Nanobody mutations against the lysine N-acyltransferase MbtK

Target, MbtK from Pseudonocardia (possibly a single domain): MTVGRTGPALGLRPPLPRSTGAWTFRTAQPVTPDLDLVHAWMNDPDVARFWDQAWSREAWREELSAQLADGPAHPCIVERGGLPFAYLELYWSAQHAIAAHYPARDGDVGVHIALGDPAARGAGRGSALLRDTARGVCAVTPGCTRVFAEPDAGNRAARGAFGRAGFHELGEIELAHKRAALVVHTTDPAEVAALRREVVTHPR

Starting nanobody: QVQLVESGGGLVQPGRSLRLSCAASGYTLRRKAMAWYRQAPGKQRELVASITRTYYLKYADSVKGRFTISRDNGKNTVYLQMNSLKPEDTAVYYCNVLSDSYWGQGTQVTVSS

Folding the sequences together gives this model.
Amino acid sequence: MTVGRTGPALGLRPPLPRSTGAWTFRTAQPVTPDLDLVHAWMNDPDVARFWDQAWSREAWREELSAQLADGPAHPCIVERGGLPFAYLELYWSAQHAIAAHYPARDGDVGVHIALGDPAARGAGRGSALLRDTARGVCAVTPGCTRVFAEPDAGNRAARGAFGRAGFHELGEIELAHKRAALVVHTTDPAEVAALRREVVTHPR
Amino acid sequence: QVQLVESGGGLVQPGRSLRLSCAASGYTLRRKAMAWYRQAPGKQRELVASITRTYYLKYADSVKGRFTISRDNGKNTVYLQMNSLKPEDTAVYYCNVLSDSYWGQGTQVTVSS
Repeated sequence: MTVGRTGPALGLRPPLPRSTGAWTFRTAQPVTPDLDLVHAWMNDPDVARFWDQAWSREAWREELSAQLADGPAHPCIVERGGLPFAYLELYWSAQHAIAAHYPARDGDVGVHIALGDPAARGAGRGSALLRDTARGVCAVTPGCTRVFAEPDAGNRAARGAFGRAGFHELGEIELAHKRAALVVHTTDPAEVAALRREVVTHPR
Repeated sequence: QVQLVESGGGLVQPGRSLRLSCAASGYTLRRKAMAWYRQAPGKQRELVASITRTYYLKYADSVKGRFTISRDNGKNTVYLQMNSLKPEDTAVYYCNVLSDSYWGQGTQVTVSS
């Protein structure tokens, strides 16, 4: 029995956006082919530089299996035009370390993204995916009006991509493993100023 | 040899705070899911909070909003910040590496008037 789960259930993990247009969103499985895609993409030096998850194939199998069994993250393969394009993790941000840095709500969703196709990393497709993901998450997730991310503060390309995707920067925060720019895509842009005032760089 | 050492327990009044630490030696916590458990006299050990190597968190319902688990991989240490303590939080608190069944010796927390 999984006794001791926190808060009212929105589900173990955020639902995936509906597949629309060029994008297909599907749960990453801890077997071939998905395992091999994630393993290869996470070991790409350009991805690993910021994710720091260039683990063995077996370690990735264990991680994906654990996420699927227990949440709060939803590992996802994104395809564009039927071809693997990106790895996403959608997660309840109230169940992530970032929750100590802002007034988190149970329905807040966070996103981590790694672009698998190196050719896509300068073509604006990452921003399109981020925008469509944020909109799609809010459309399918009851009570979700806000999608967060925390790119490394030194990752200027990612911060630019989030900005082009309609995310607003709330401030830089100090996480145990990195300094990050906390960003939000919200259905209520009026709240951005208030969120900026509430961001805590170093939580007590 | 692998060693987990809990510290920071003590006797406190209700409503006060304590911060527990779990320092590891002979073992690198960076790649492991870590948890705090507690055991009150005559009761089974129960999960209080856990944190994955990728910073996803879980809390027991009884502590959500009051307790915060965190990790500092550079110091090879896991923390439990316990705010708004209640008498029901009285227990020995243990840290644990979830995948490998390593346990510390525990630290006593007593919340009493």

The target site is mostly loops, including D52, Q53, W55, P72, A73, A94 to H96, A176, H177, P203 and R204. Helices contribute E63, A97 and A100, and strands contribute Y91 and L175. Numbering is sequential along each chain, with no antibody scheme. All structures and binding effects are computed estimates, untested by experiment.

Each mutant is compared with the parent sequence, the best design so far. The first parent is the starting nanobody, which has no reliably modeled position on the target.

Entry for L to T at position 57, K to H at 58 and Y to D at 59, in CDR2. Predicted outcome: loss of affinity. Neither parent nor mutant docks convincingly, so contacts cannot explain the loss or assign it to one mutation. The parent stays.

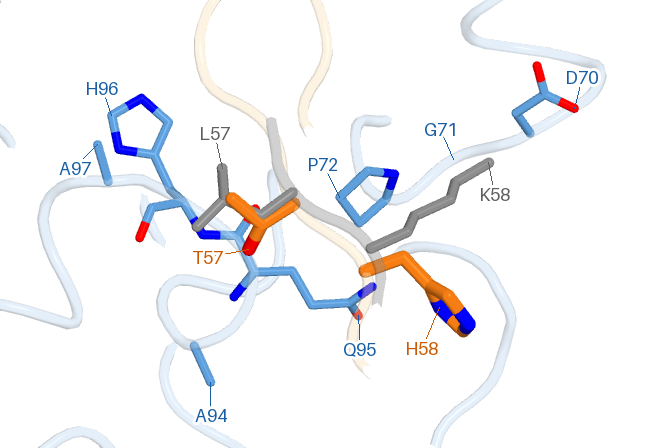
L to T at 57 and K to H at 58 near target Q95 and H96, with old side chains gray, new ones orange and target residues blue. Each close-up shows one of several predicted models, with close polar atoms joined by dashes; some don't hold up in repeat predictions, and the text doesn't count them.

If Y to I at position 55 is made, the binder is predicted to bind the target worse. A β-branched aliphatic side chain replaces a phenol in CDR2, but the placement remains too uncertain to suggest a cause. Y55 stays.

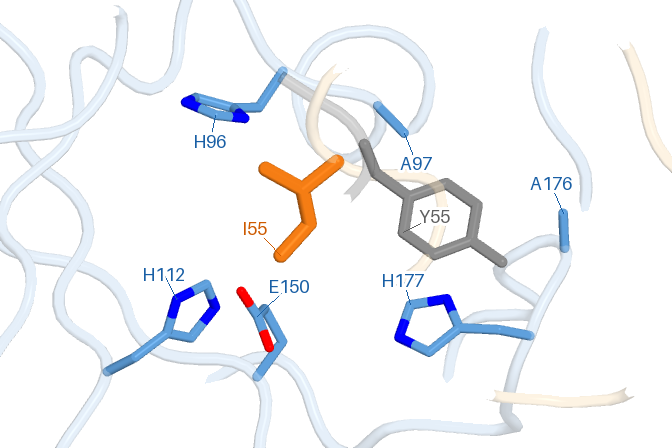
Y to I at 55, with target H96, A97 and H177.

Note on Y to N at position 56 and Y to S at 59: predicted binding goes down. Both CDR2 rings give way to small polar groups, with no dependable binding geometry before or after. Neither mutation is kept.

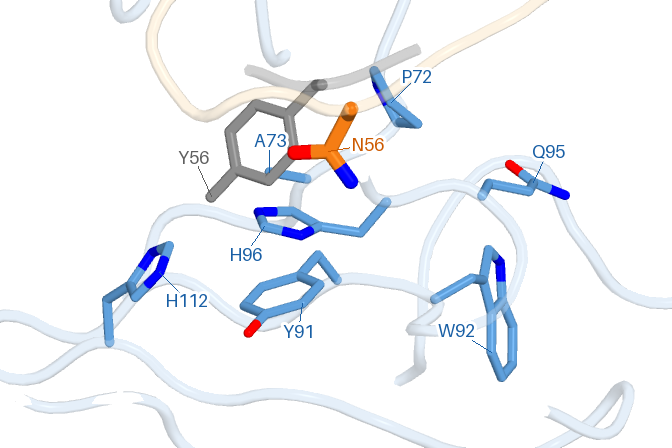
Y to N at 56, with target P72, A73, Y91 and H96.

As long as R to W at position 31 is included, the binder is expected to track the parent sequence closely. Trading a positive charge for an indole in CDR1 leaves the docking unresolved. R31 stays.

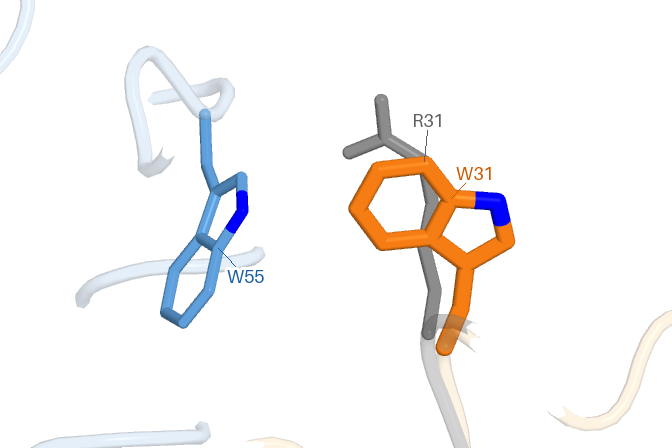
R to W at 31, with target W55.

If R to V at position 53, Y to N at 56 and Y to S at 59 are made, modeled binding is likely to be poorer. Adding V53 does not rescue the pair tried earlier, and there are still no trustworthy contacts to interpret. The parent stays.

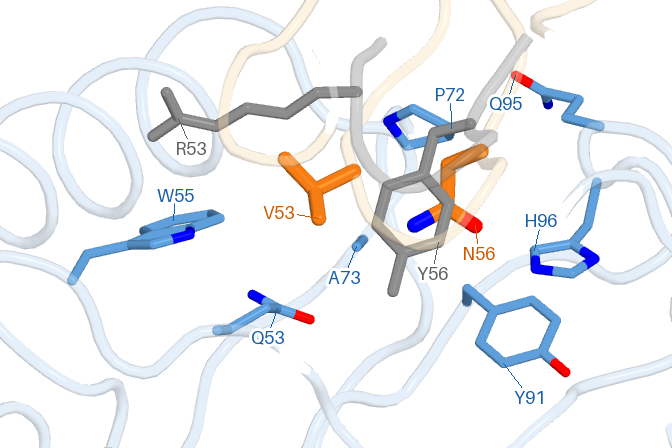
Y to N at 56 and R to V at 53, with target W55, Y91 and H96.

Entry for R to H at position 31 and L to V at 57. Predicted outcome: gain of affinity. The nanobody now settles into a defined position. Its V57 packs against target Q95 and H96 and forms a backbone-to-backbone hydrogen bond with Q95, while its H31 only grazes target W55. The contacts point toward V57, perhaps because a shorter side chain lets the backbones meet, but neither mutation is isolated. Both enter the parent sequence.

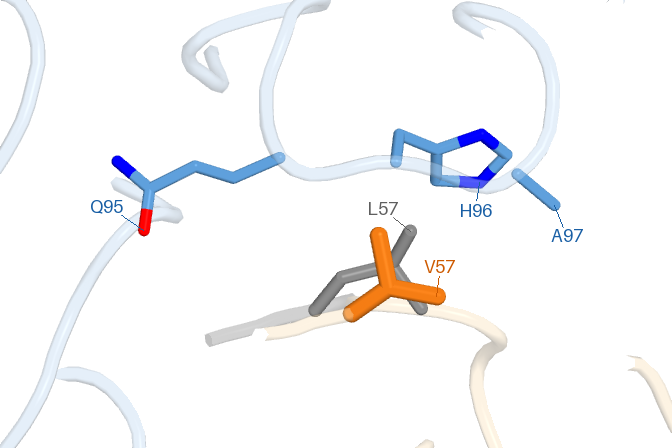
L to V at 57, with target Q95, H96 and A97.

If T to N at position 54, Y to F at 56 and V to I at 57 are made, the binder is predicted to bind worse. In the parent, T54 rests on target W55, V57 lies along Q95 and H96, and Y56 packs against P72, A73, Y91 and H96 while hydrogen bonding to E89. The mutant has no clear placement. Three conservative changes together appear to upset this CDR2 segment, and all are dropped.

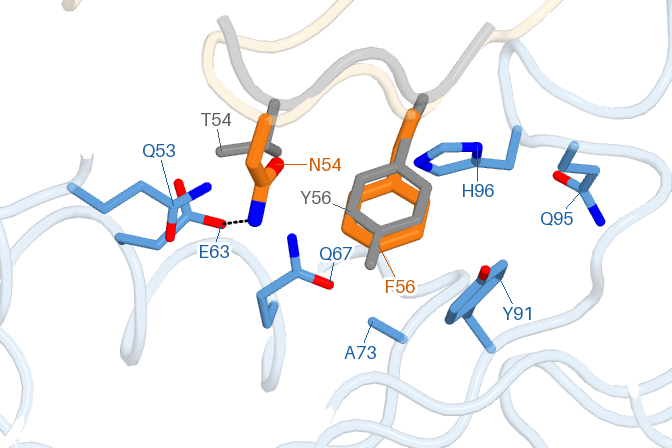
Y to F at 56 and T to N at 54, with target Q53, A73, Y91 and H96.

Note on Y to L at position 55: predicted binding goes up. Binder Y55 packs against target H96 and H177 and hydrogen bonds to H177. L55 gives up that bond, retains the packing and a backbone hydrogen bond with A97, and adds packing against A97 and L175.

The framework also engages: binder S70 meets target P203, R71 meets A176, and N73 forms a backbone hydrogen bond with A176. Binder R53 loses its hydrogen bond to the target's A59 backbone. Leucine plausibly fits this partly nonpolar patch better and lets the framework approach. The earlier isoleucine result suggests that hydrophobicity alone is insufficient, though it comes from a different parent. L55 is carried forward.

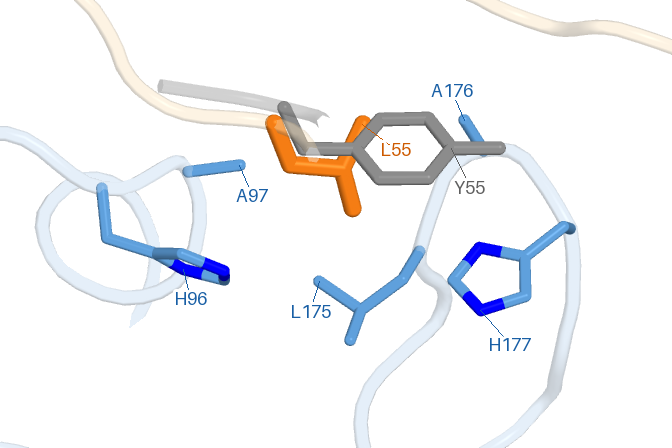
Y to L at 55, with target H96, A97, L175, A176 and H177.

As long as Y to F at position 56 and S to N at 101 are included, the binder is expected to outbind the parent sequence. F56 keeps the ring against target P72, A73, Y91 and H96 but loses the hydrogen bond to E89. Position 101, in CDR3, has no lasting target contact either way. The hydroxyl thus seems dispensable, perhaps because its bond scarcely repays the cost of shedding water, although the gain cannot be credited to F56 alone. Both mutations are kept.

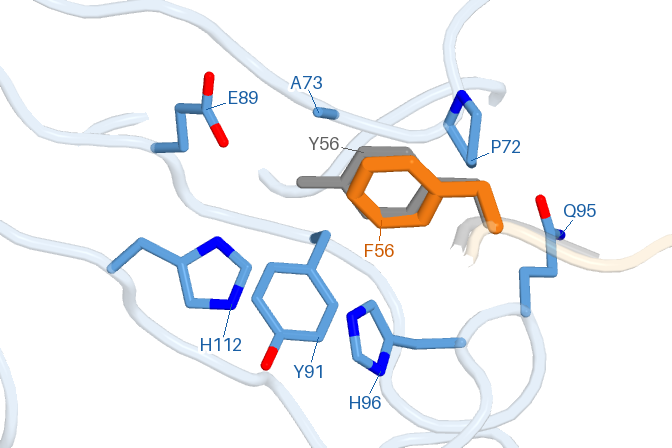
Y to F at 56, with target P72, A73, E89, Y91 and H96.

If R to N at position 53 and L to E at 55 are made, modeled binding is likely to be far poorer. In the parent, R53 packs against target W55, and L55 sits among H96, A97, L175, A176 and H177. The mutant no longer docks reliably. Burying a carboxylate in leucine's place is probably costly, and the shorter N53 may also cover the target's indole less well. The parent stays.

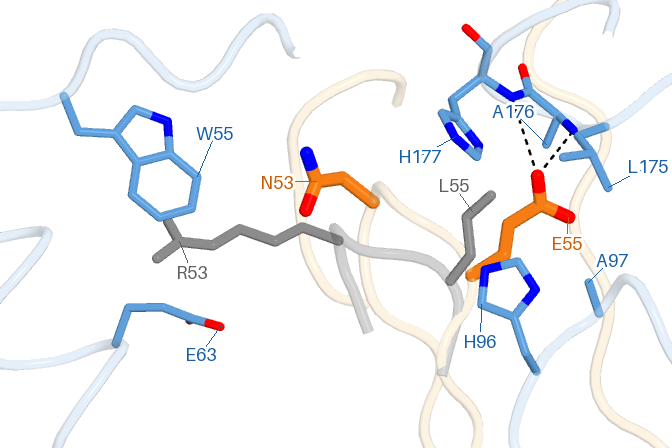
L to E at 55 and R to N at 53, with target W55, H96, L175 and H177.

Entry for R to Y at position 53 and V to Y at 57. Predicted outcome: large loss of affinity. The defined arrangement disappears, including R53 against target W55 and V57 along Q95 and H96. A bulky ring at 57 may hold the backbones apart, but Y53 could equally be responsible. Neither is kept.

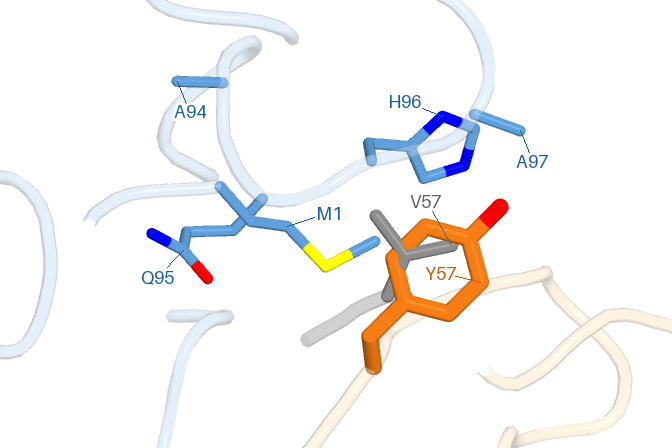
V to Y at 57, with target A94, Q95 and H96.

If L to I at position 29, R to K at 53 and L to P at 98 are made, the binder is predicted to bind better. K53 packs against target W55 as R53 does, preserving a long, positively charged side chain beside the indole. Positions 29 in CDR1 and 98 in CDR3 make no persistent target contact before or after. The contacts do not explain the gain. All three mutations join the parent sequence.

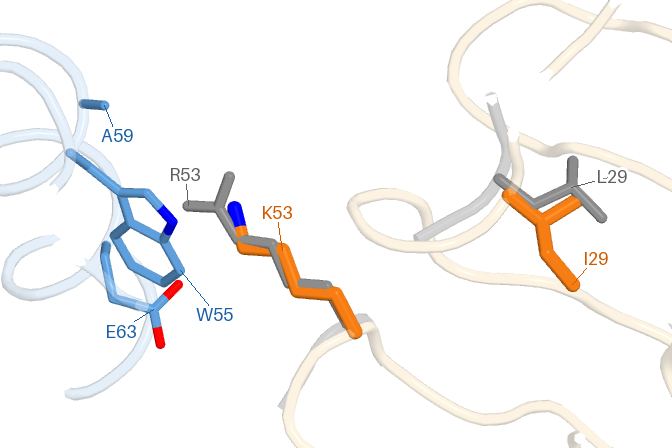
R to K at 53 and L to I at 29, with target W55, A59 and E63.

Note on V to T at position 57: predicted binding stays put. T57 retains the backbone hydrogen bond with target Q95 and exchanges valine's packing on Q95 and H96 for another hydrogen bond to the Q95 backbone. These similarly shaped residues seem to offer an even trade, so the earlier loss involving T57 may reflect its companion mutations or its different parent. V57 stays.

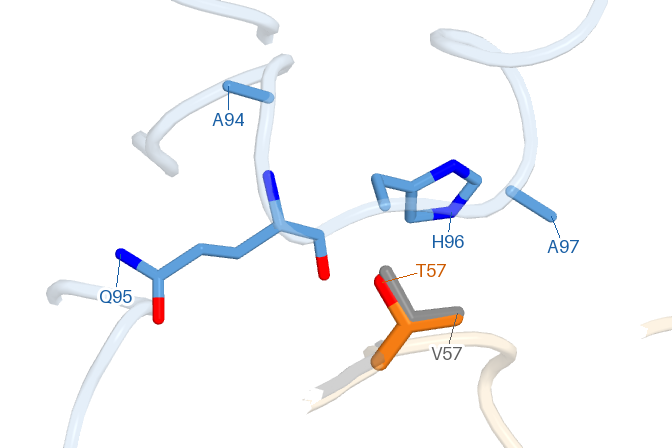
V to T at 57, with target Q95 and H96.

As long as H to G at position 31 is included, the binder is expected to track the parent sequence closely. H31 only brushes target D52 and W55, and G31 makes no regular contact. Binder N73 also loses its packing and backbone hydrogen bond with target A176. Neither the histidine nor that framework contact appears essential here. H31 stays.

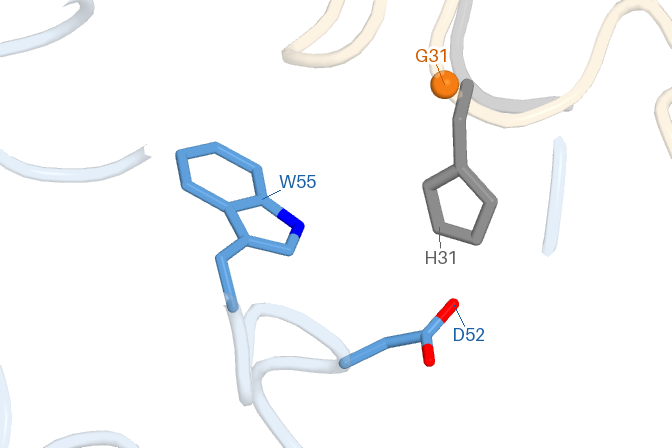
H to G at 31, with target D52 and W55.

If L to Y at position 55 and F to Y at 56 are made, modeled binding is likely to be poorer. Y56 regains the hydrogen bond to target E89. Y55 keeps the backbone bond with A97 and the packing on H96 and H177, but loses packing on A97, L175 and A176. Binder S70, R71 and N73 lose their contacts with target P203 and A176. This largely reverses the changes seen with Y to L alone, implicating position 55. The parent stays.

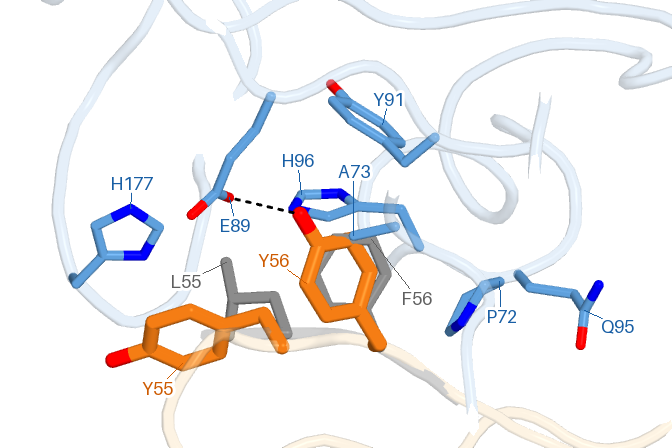
F to Y at 56 and L to Y at 55, with target E89, Y91, H96 and H177.

The best design carries I29, H31, K53, L55, F56, V57, P98 and N101. It has a confidently modeled interface and is predicted to bind far better than the start.

Final nanobody: QVQLVESGGGLVQPGRSLRLSCAASGYTIRHKAMAWYRQAPGKQRELVASITKTLFVKYADSVKGRFTISRDNGKNTVYLQMNSLKPEDTAVYYCNVPSDNYWGQGTQVTVSS

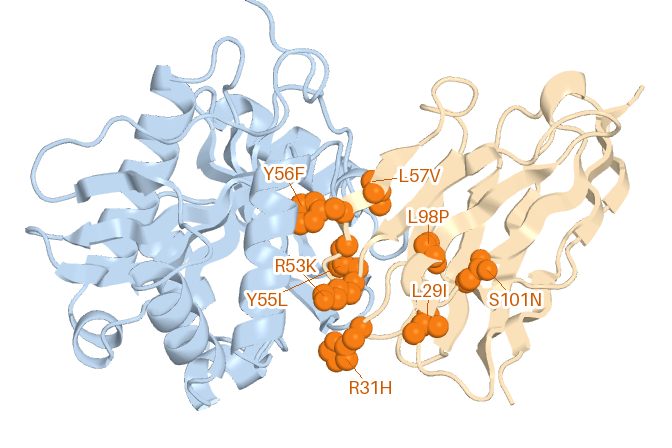
The final complex, with the target pale blue, the binder pale orange and side chains that differ from the start as orange spheres.

The predictions favor an interface carried by binder positions 53 to 57 in CDR2. They favor leucine at 55, against target H96, A97 and L175 to H177, and an aromatic ring at 56, against P72, A73, Y91 and H96, with no need for a hydroxyl. Position 57 suits a small β-branched residue, V or T. Backbone hydrogen bonds from binder 55 to target A97 and from binder 57 to target Q95 hold the segment in place.

Target W55 is covered by binder T54 and a long basic side chain, K or R, at 53. At the edges, binder R30 forms a salt bridge with target D52, and framework S70, R71 and N73 meet target P203 and A176, though these binder positions are never varied. Position 31 is tolerant.

The predictions argue against Y or I at 55. They also disfavor mutants carrying E at 55, N at 54 or 56, I or Y at 57, N, V or Y at 53, H at 58, or D or S at 59, with the caution that each of these appears only in combination with other mutations.